A lone tyrosine sits on a helix among phenylalanines and charged side chains, in a site that also takes in a nearby strand and loops. It belongs to our target, a DUF1893 domain-containing protein from Haliovirga abyssi, and our binder is an antibody Fv. All structures and outcomes here are model predictions, and experiments might show otherwise.

The target: MQDTMRILKNNEIIFRSRKKWIYPLFDAEIFIEKFNLNTEEIEIEDKIIGKAAAAFIIKMNVKKIYAHLLSELAKELLEKYNIEYKYDKIVKRINCKTEELFNKEDDVEKIVKILKERVKEN

The starting binder: VH: EVQLQQPGPVLVKPGASVRMSCKASGYDILYHEMNWVKQSHGKSLEWIGIIAFIGGFTKYNQKFKGKATLTVDTSSSTAYMELNSLTSEDSAVYYCTRLDIDIPFLDLKDYWGQGTSVTVSS VL: DVVLTQTPLSLPVNIGDQASISCKSTKSLLSSNGRNLLDWYLQKPGQSPQLLIYLASNRASGVPDRFSGSGSGTDFTLKISRVEAEDLGVYYCFQSYDDDTFGSGTKLEIK

Backbone model:
């Protein structure tokens, strides 16, 4: 899959991105707001969903995800918020800074705030 | 090289409709949206609306709802705008443009067509 | 409805002058992700508009450093430290917070 992330509605792709890390989800948030999409009718498909990505998805009020690779940290957060999920592969942790940073942080608002601050600094 | 090709000037009668094209090349249109902008002689730019190539989602400036209709043909990489019930107030230059405001911003660049001049003559 | 009001509408200058253009919004343009959704465009005579500044303060690719943007929320400013002949034209602010809207325009012209 050349795409790193997609939004689907009724099994049709309505948004796609090739950007890396958290940036596709930032663009998805803008797309959803721009077109006033009903987040209960869409699914986010992503190559890799760690805890930071899961927090973003929860914040966007998206109820359904498909991860090619899911972390157990992300899975626990998605379950806490009753997000419907499926995955191809699961690992304990994704090897990245944000997974380490939020290992013990379950507050979605705090996670998203910190991520937005880190994007601004870059 | 990204290019947005628009047709040359058109002369139309009041009450008629006009459909103008914007042919995109040099990039993968399925990752982007197309904006349309009106500029009347000696006046400011007015945003008409935006359309996503994938999915055909649209958002219009309230002023242009009912006046403008945006469509896309992904197979020909072409966006279209139709203006109905033309009056002299519709005489303007109409631009298609890719206004990519997204994260990250390292190589942000906008792309504009050369504009299509529409003259509505009685 | 977001309305962008630019001042001045016309700004006569000499080459080498500093120029300052204001854009005021009826609503805050600060998004939930902390970005000010306000851009600046220049339309030179006979040309399509071109992006100068995005997200209030970031220069677009190829834009000289004599252009700078500042502001947050409802009040934004574009500054040109030393006006050159190629800078003449009409400057527009643009918001993408709600229903994408251009400002009224500021014409930068020779005294």
């Amino acid at each position: 899959m050349q795409d790193t992330m997609r939004i689907l509605k009724n099994n049709e792709i309505i948004f796609r991105s090739r950007k890396k890390w958290i940036y596709p989800l930032f663009d998805a948030e803008i797309f959803i707001e721009k077109f006033n999409l009903n987040t209960e009718e869409i699914e986010i498909e992503d190559k890799i969903i760690g805890k930071a990505a899961a927090a973003f998805i929860i914040k966007m009020n998206v109820k359904k995800i498909y991860a090619h690779l899911l972390s157990e940290l992300a899975k626990e957060l998605l379950e806490k918020y009753n997000i419907e999920y499926k995955y191809d592969k699961i690992v304990k942790r994704i090897n990245c800074k944000t997974e380490e940073l939020f290992n013990k942080e379950d507050d979605v608002e705090k996670i998203v705030k910190i991520l937005k601050e880190r994007v601004k600094e870059n | 090289e990204v290019q947005l090709q628009q047709p040359g000037p058109v002369l139309v009668k009041p009450g008629a409709s006009v459909r103008m094209s914007c042919k995109a090349s040099g990039y993968d249109i399925l990752y982007h949206e197309m904006n349309w902008v009106k500029q009347s002689h000696g006046k400011s730019l007015e945003w008409i609306g935006i359309i996503a190539f994938i999915g055909g989602f649209t958002k219009y400036n309230q002023k242009f709802k009912g006046k403008a209709t945006l469509t896309v043909d992904t197979s020909s990489s072409t966006a279209y705008m139709e203006l109905n019930s033309l009056t002299s107030e519709d005489s303007a230059v109409y631009y298609c443009t890719r206004l990519d405001i997204d994260i990250p911003f390292l190589d942000l660049k906008d792309y504009w067509g050369q504009g299509t001049s529409v003259t509505v003559s009685s | 409805d977001v309305v962008l009001t630019q001042t001045p509408l016309s700004l006569p200058v000499n080459i080498g002058d500093q120029a300052s253009i204001s854009c005021k919004s009826t609503k805050s343009l600060l998004s939930s992700n902390g970005r000010n959704l306000l851009d600046w465009y220049l339309q030179k005579p006979g040309q399509s508009p071109q992006l100068l500044i995005y997200l209030a303060s970031n220069r677009a690719s190829g834009v000289p450093d004599r252009f700078s943007g500042s502001g947050s929320g409802t009040d934004f400013t574009l500054k040109i430290s030393r006006v050159e002949a190629e800078d003449l034209g009409v400057y527009y602010c643009f918001q993408s917070y709600d229903d994408d809207t251009f400002g009224s325009g500021t014409k930068l012209e020779i005294k």

Numbering runs sequentially along each chain. Binder residues are marked VH or VL, and all others are the target's. Each mutant is built on and compared with the reference, the best design so far.

True or false: VH Phe57Leu, VH Leu106Asp and VL Asn33Gln together would favor predicted binding. True, and this mutant becomes the reference. In CDR-H2, VH Leu57 keeps the phenylalanine's contacts with Ile14 and Phe35 and exchanges Leu37 for Phe31. In CDR-L1, the longer VL Gln33 hydrogen-bonds to Glu29, which asparagine only grazed. VH 106 makes no lasting contact either way, so the other two are likelier contributors.

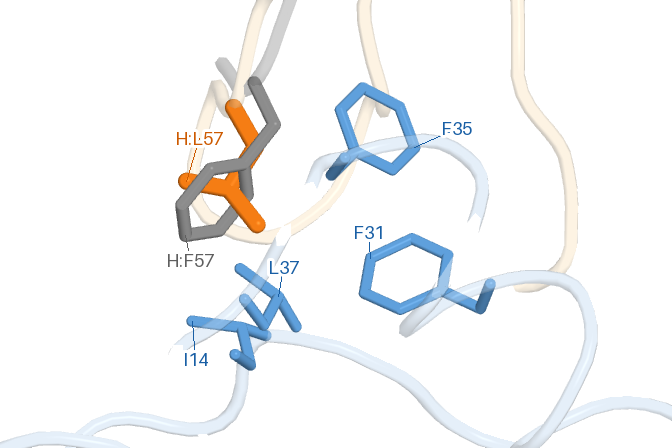
VH Phe57Leu beside Ile14, Phe31, Phe35 and Leu37, with the old side chain gray, the new one orange and target residues blue. Here and below, any dashes link polar atoms that lie close in one sampled model; the description keeps to bonds found in a majority of the models.

Is the combination of VH Glu33Asp, Gly55Val, Leu57Asp and Asp106Pro a predicted upgrade? No, it is a large downgrade. The model cannot place this mutant reliably, so we have only the old contacts. VH Leu57 lay against Ile14, Phe31 and Phe35, a greasy patch where a carboxylate would plausibly be costly to bury.

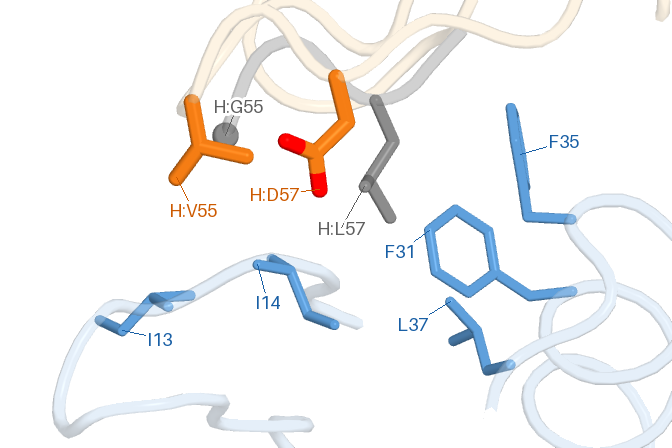
VH Leu57Asp and Gly55Val laid onto the earlier pose, near Ile13, Ile14, Phe31 and Phe35.

Are VH Leu30Lys and Asp102Ser harmful or helpful to the modelled complex? Helpful, and both are carried forward. VH 30 only brushes Arg16, before and after. In CDR-H3, VH 102 trades a salt bridge with Lys19 for a hydrogen bond. Why might that pay? Acidic Asp27 is nearby, and neutral serine may engage the lysine without repelling it.

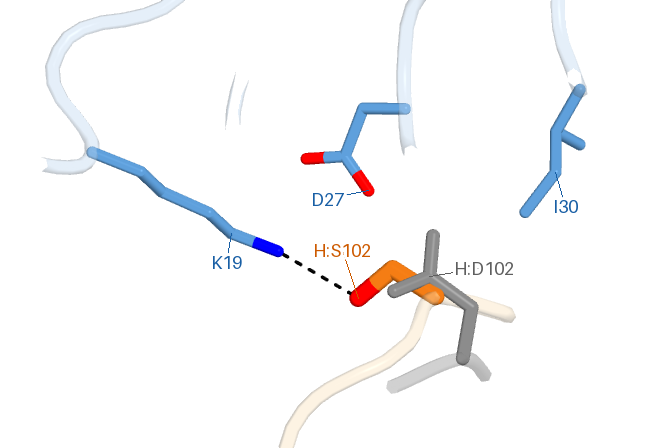
VH Asp102Ser with Lys19, Asp27 and Ile30.

Is the binder predicted to bind better with VH Asp28Glu and Glu33Asp? No, worse, even though VH Glu28 gains a salt bridge to Arg18. The shorter VH Asp33 still pairs with Lys34 but loses Phe31. VH Tyr31 also stops packing against Asp3, and VH Lys30 nears the like-charged Arg16. These changes may outweigh the new bridge.

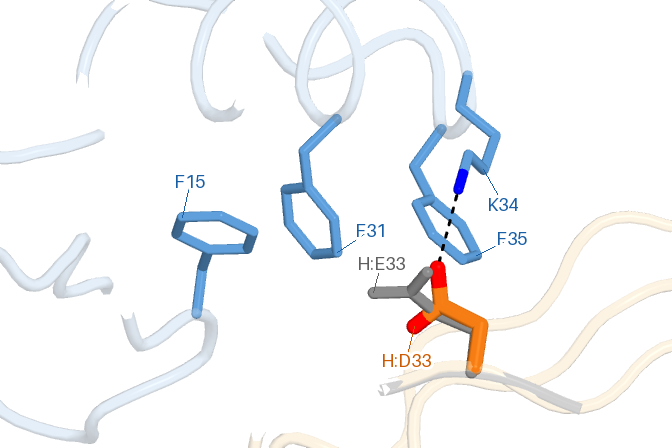
VH Glu33Asp with Phe15, Phe31, Lys34 and Phe35.

Is the mutant with VH Lys30Tyr and Ser102Asp a poorer predicted binder than the reference? Yes, poorer. VH Tyr30 just skims Arg16, as lysine did. VH Asp102 restores the Lys19 salt bridge but sits close to Asp27. That supports the repulsion idea, though VH 30 changed both times.

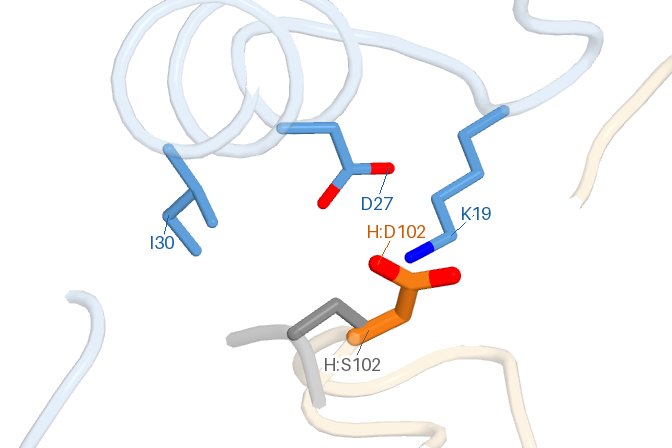
VH Ser102Asp with Lys19, Asp27 and Ile30.

Do VH Ile54Ala, Ile103Leu and Phe105Tyr make this a better binder in the model? Yes, and we have a new reference. VH Ile103 touched Val119, whereas leucine also lies against Tyr23 and Phe26 and makes a backbone hydrogen bond with Lys19. Its different branching may suit these aromatics. VH Ala54 exchanges Ile13 for Phe15 along the strand, and VH 105 stays out of contact. The gain comes despite VH Glu33 losing its Lys34 salt bridge.

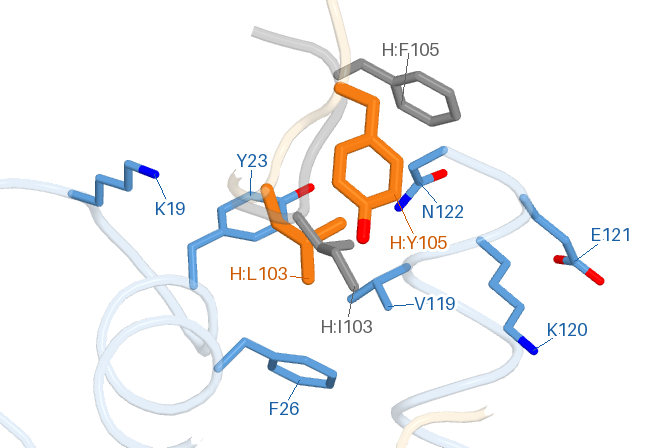
VH Ile103Leu and Phe105Tyr near Lys19, Tyr23, Phe26 and Val119.

True or false: VH Gly55Leu, Leu57Asn and Ser102Lys would favor predicted binding. False; they would strongly disfavor it, and no trustworthy pose emerges. Again a polar residue replaces the leucine facing the hydrophobic patch, while a bulkier one replaces the glycine beside Ile13 and Ile14. VH Lys102 also puts a positive charge where serine bonded to Lys19. Any of these could be responsible.

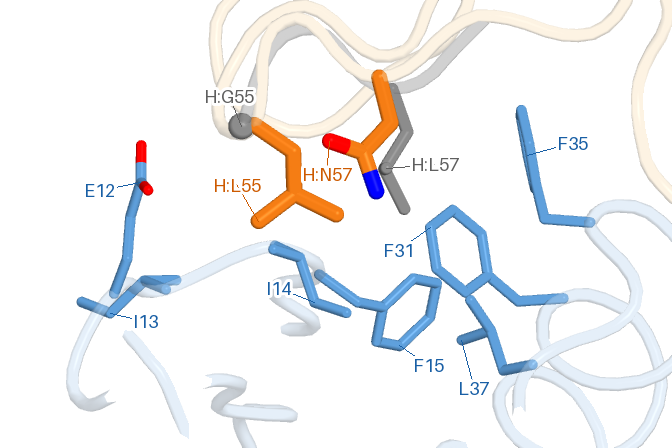
VH Gly55Leu and Leu57Asn laid onto the earlier pose, near Ile13, Ile14, Phe31 and Phe35.

Is the set VH Asp28Ser, VH Pro104Val and VL Gly34Ala an upgrade for predicted binding? No, it is a steep downgrade. VH Pro104 rested against Tyr23, but valine only grazes Lys19 and Asp27. Proline's ring may both suit the aromatic face and brace CDR-H3. VH 28 loses its faint contacts and VH Tyr31 lets go of Asp3, while VL Ala34 gains contact with Lys120.

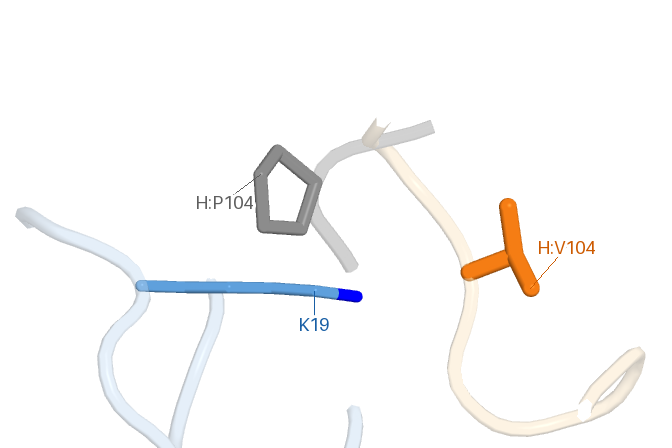
VH Pro104Val near Lys19, with the old binder laid onto the new pose.

Do VH Lys109Val, VH Asp110Ala and VL Gln33Asn help or harm the modelled complex? They harm it. VL Gln33 touched Phe26 and Lys116 and hydrogen-bonded to Glu29. Asparagine, one carbon shorter, merely brushes Lys116 and Lys120, so reach probably matters. Neither VH position holds the target, though both could affect loop shape.

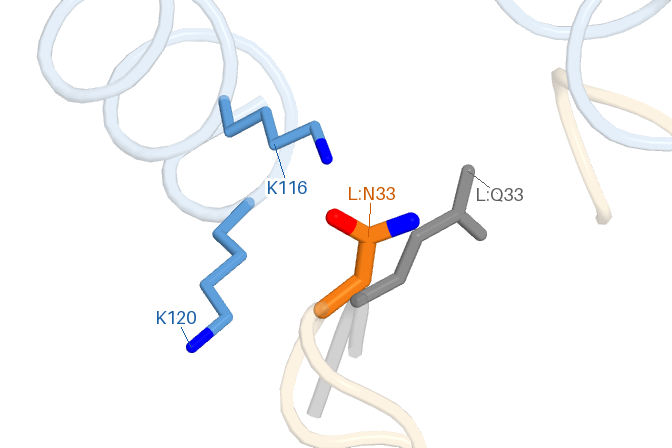
VL Gln33Asn near Lys116 and Lys120, with the old binder laid onto the new pose.

Does the model expect better binding with VH Lys30Leu and VL Asp98Arg? No, about the same, so the reference stays. Leucine lies against Arg16 as lysine did, suggesting that this contact needs no charge. VL 98, in CDR-L3, has no stable contact with either charge.

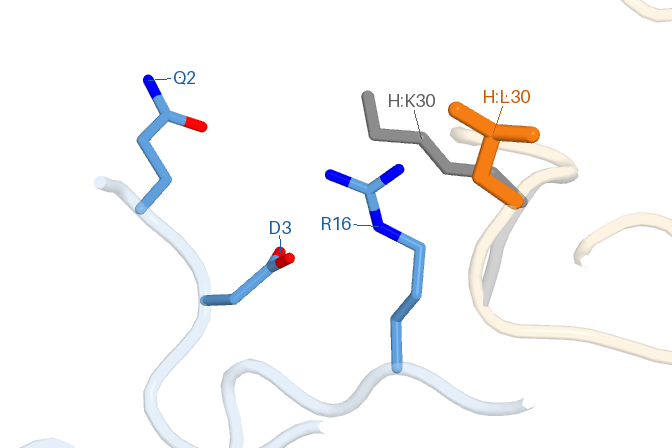
VH Lys30Leu with Gln2, Asp3 and Arg16.

Is the mutant with VH Tyr31Trp and VL Ser32Tyr predicted to be a poorer binder? Yes, far poorer. In CDR-H1, VH Tyr31 hydrogen-bonded to Asp3 and lay along Arg16, Ser17 and Arg18. Tryptophan, larger and lacking the hydroxyl, touches only Ile13 and Arg16. VL Tyr32 loses serine's hydrogen bonds with Glu33 and Lys116. The pose shifts, perhaps because neither larger side chain fits.

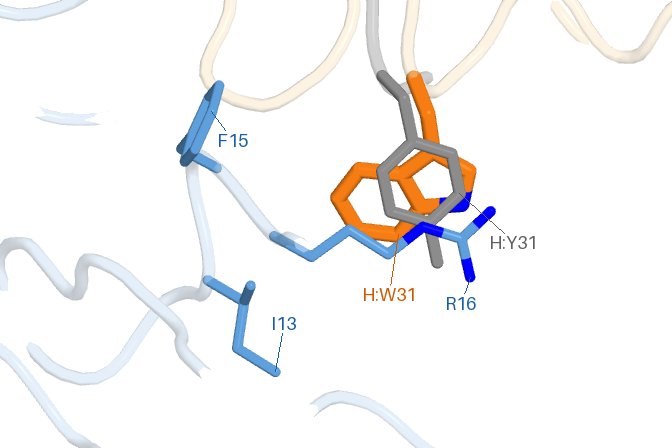
VH Tyr31Trp near Ile13, Phe15 and Arg16, with the old binder laid onto the new pose.

Do VH Asp28Gly, Glu33Ala and Lys59Met improve predicted binding? No, they make it far worse, and the model finds no dependable pose. The two acids made only faint contacts. VH Lys59, however, lay against Phe35 and hydrogen-bonded to the backbone of Lys34, a bond that methionine's side chain cannot donate. That loss is a plausible cause, though untested alone.

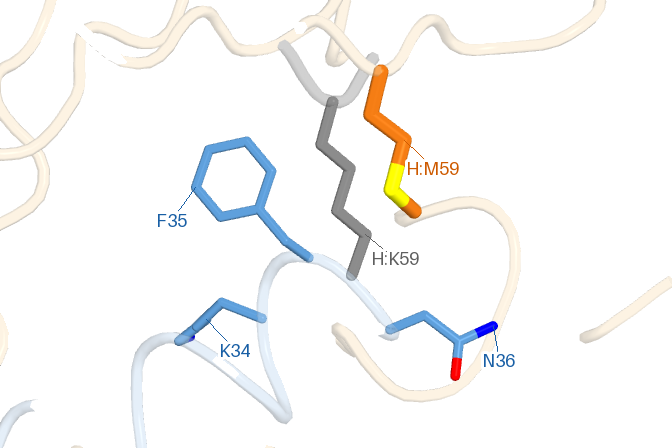
VH Lys59Met with Lys34, Phe35 and Asn36.

True or false: VH Tyr31Ala, VH Ser102Lys and VL Arg35Ala would favor binding in the model. False, by a wide margin. VH Ala31 loses Asp3 and Arg18 and hardly reaches Arg16 and Ser17. VH Lys102 meets Asp27 but gives up the Lys19 bond, and VL 35 loses a light touch on Ile30. Larger and smaller replacements for VH Tyr31 have now both accompanied large losses, suggesting that its ring and hydroxyl matter.

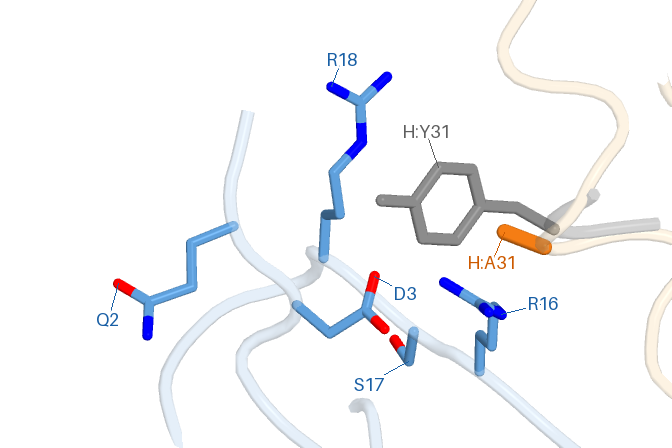
VH Tyr31Ala with Asp3, Arg16, Ser17 and Arg18.

Is the combination of VL Leu29Val, Ser31Asn, Arg35Tyr and Asp98Arg a predicted upgrade? Yes, and it becomes the reference. VL Tyr35 settles against Lys120, where a neutral ring plausibly suits better than positive arginine. VL Asn31 newly grazes Ile30 and Glu33, while VL 29 and VL 98 stay out of contact. Backbone hydrogen bonds also appear from VH Leu103 to Asp27 and from VL Ser96 to Lys34, so the benefit may be partly indirect.

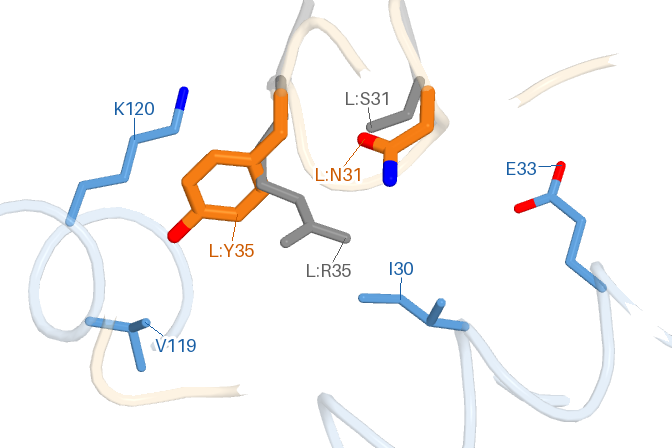
VL Arg35Tyr and Ser31Asn near Ile30, Glu33, Val119 and Lys120.

Are VH Ile50His and VL Ser96Gly harmful or helpful to predicted binding? Harmful. VH His50 keeps isoleucine's contacts with Lys34 and Phe35, but its polar ring may suit them less. Lys34 loses both its hydrogen bond with VL 96 and its salt bridge with VL Asp100, pairing with VH Glu33 instead.

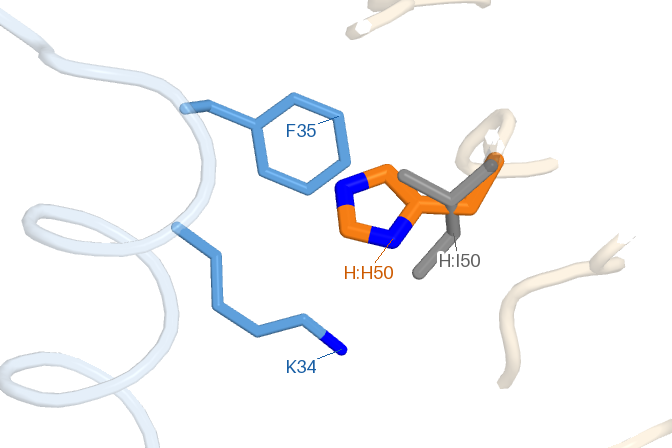
VH Ile50His with Lys34 and Phe35.

Is binding expected to improve with VH Lys30Leu, VL Tyr97Leu and VL Asp100Pro? No, it stays about the same, and the reference stands. VH Leu30 again keeps Arg16, and VL 97 loses only a slight contact with Glu33. VL Pro100 gives up the Lys34 salt bridge and the VL Ser96 bond goes too, but VH Glu33 takes over the lysine. Since that exchange also occurred in the previous mutant, histidine or glycine may have cost something more there.

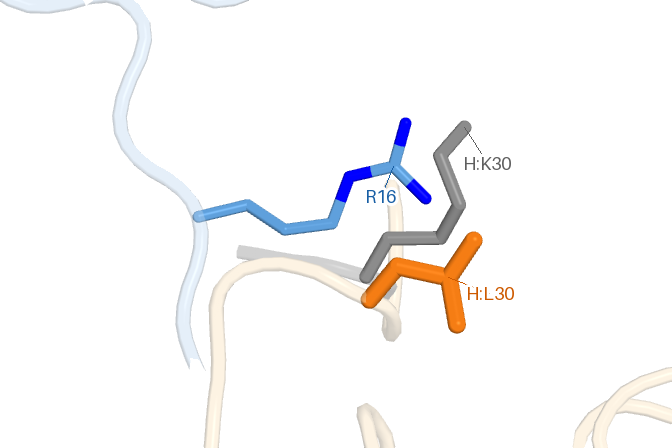
VH Lys30Leu with Arg16.

The best design overall is therefore the one completed by VL Leu29Val, Ser31Asn, Arg35Tyr and Asp98Arg. It also carries VL Asn33Gln and VH Leu30Lys, Ile54Ala, Phe57Leu, Asp102Ser, Ile103Leu, Phe105Tyr and Leu106Asp. It is predicted to bind far better than the start, with a confidently modelled interface.

Its sequence: VH: EVQLQQPGPVLVKPGASVRMSCKASGYDIKYHEMNWVKQSHGKSLEWIGIIAFAGGLTKYNQKFKGKATLTVDTSSSTAYMELNSLTSEDSAVYYCTRLDISLPYDDLKDYWGQGTSVTVSS VL: DVVLTQTPLSLPVNIGDQASISCKSTKSVLNSQGYNLLDWYLQKPGQSPQLLIYLASNRASGVPDRFSGSGSGTDFTLKISRVEAEDLGVYYCFQSYRDDTFGSGTKLEIK

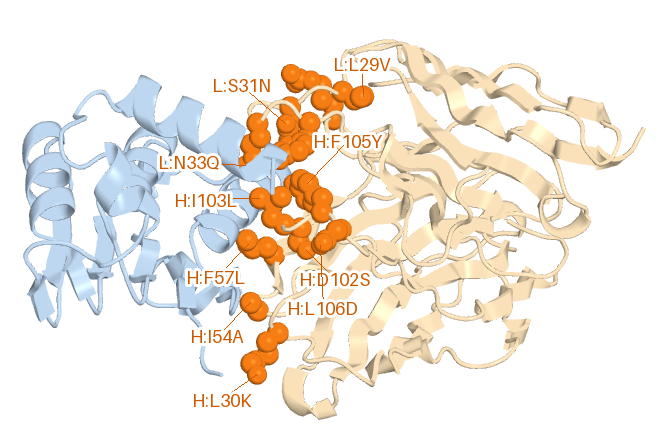
The final complex, with the target pale blue, the binder pale orange and side chains that differ from the start as orange spheres.

So what does this target want? Every mutant combined mutations, so individual preferences remain inferences. The predictions favor hydrophobic side chains in two places: VH Ile50, Ala54 and Leu57 around Ile14, Phe31 and Phe35, and VH Leu103 and Pro104 around Tyr23. They favor well-placed hydrogen bonds from VH Tyr31 to Asp3, VH Lys59 to the Lys34 backbone, neutral VH Ser102 to Lys19, and VL Gln33 to Glu29. CDR-L1 does best with small residues at VL 32 and 34 and tyrosine at VL 35, near Lys116 and Lys120. VH 30 accepts lysine or leucine, and Lys34 can apparently take its acidic partner from either chain.

The predictions argue against polar residues at VH 57, bulk at VH 55, either charge at VH 102, and replacing VH Tyr31 or Pro104. They also suggest that a new salt bridge is worth little if it brings like charges together or disturbs the packing around it.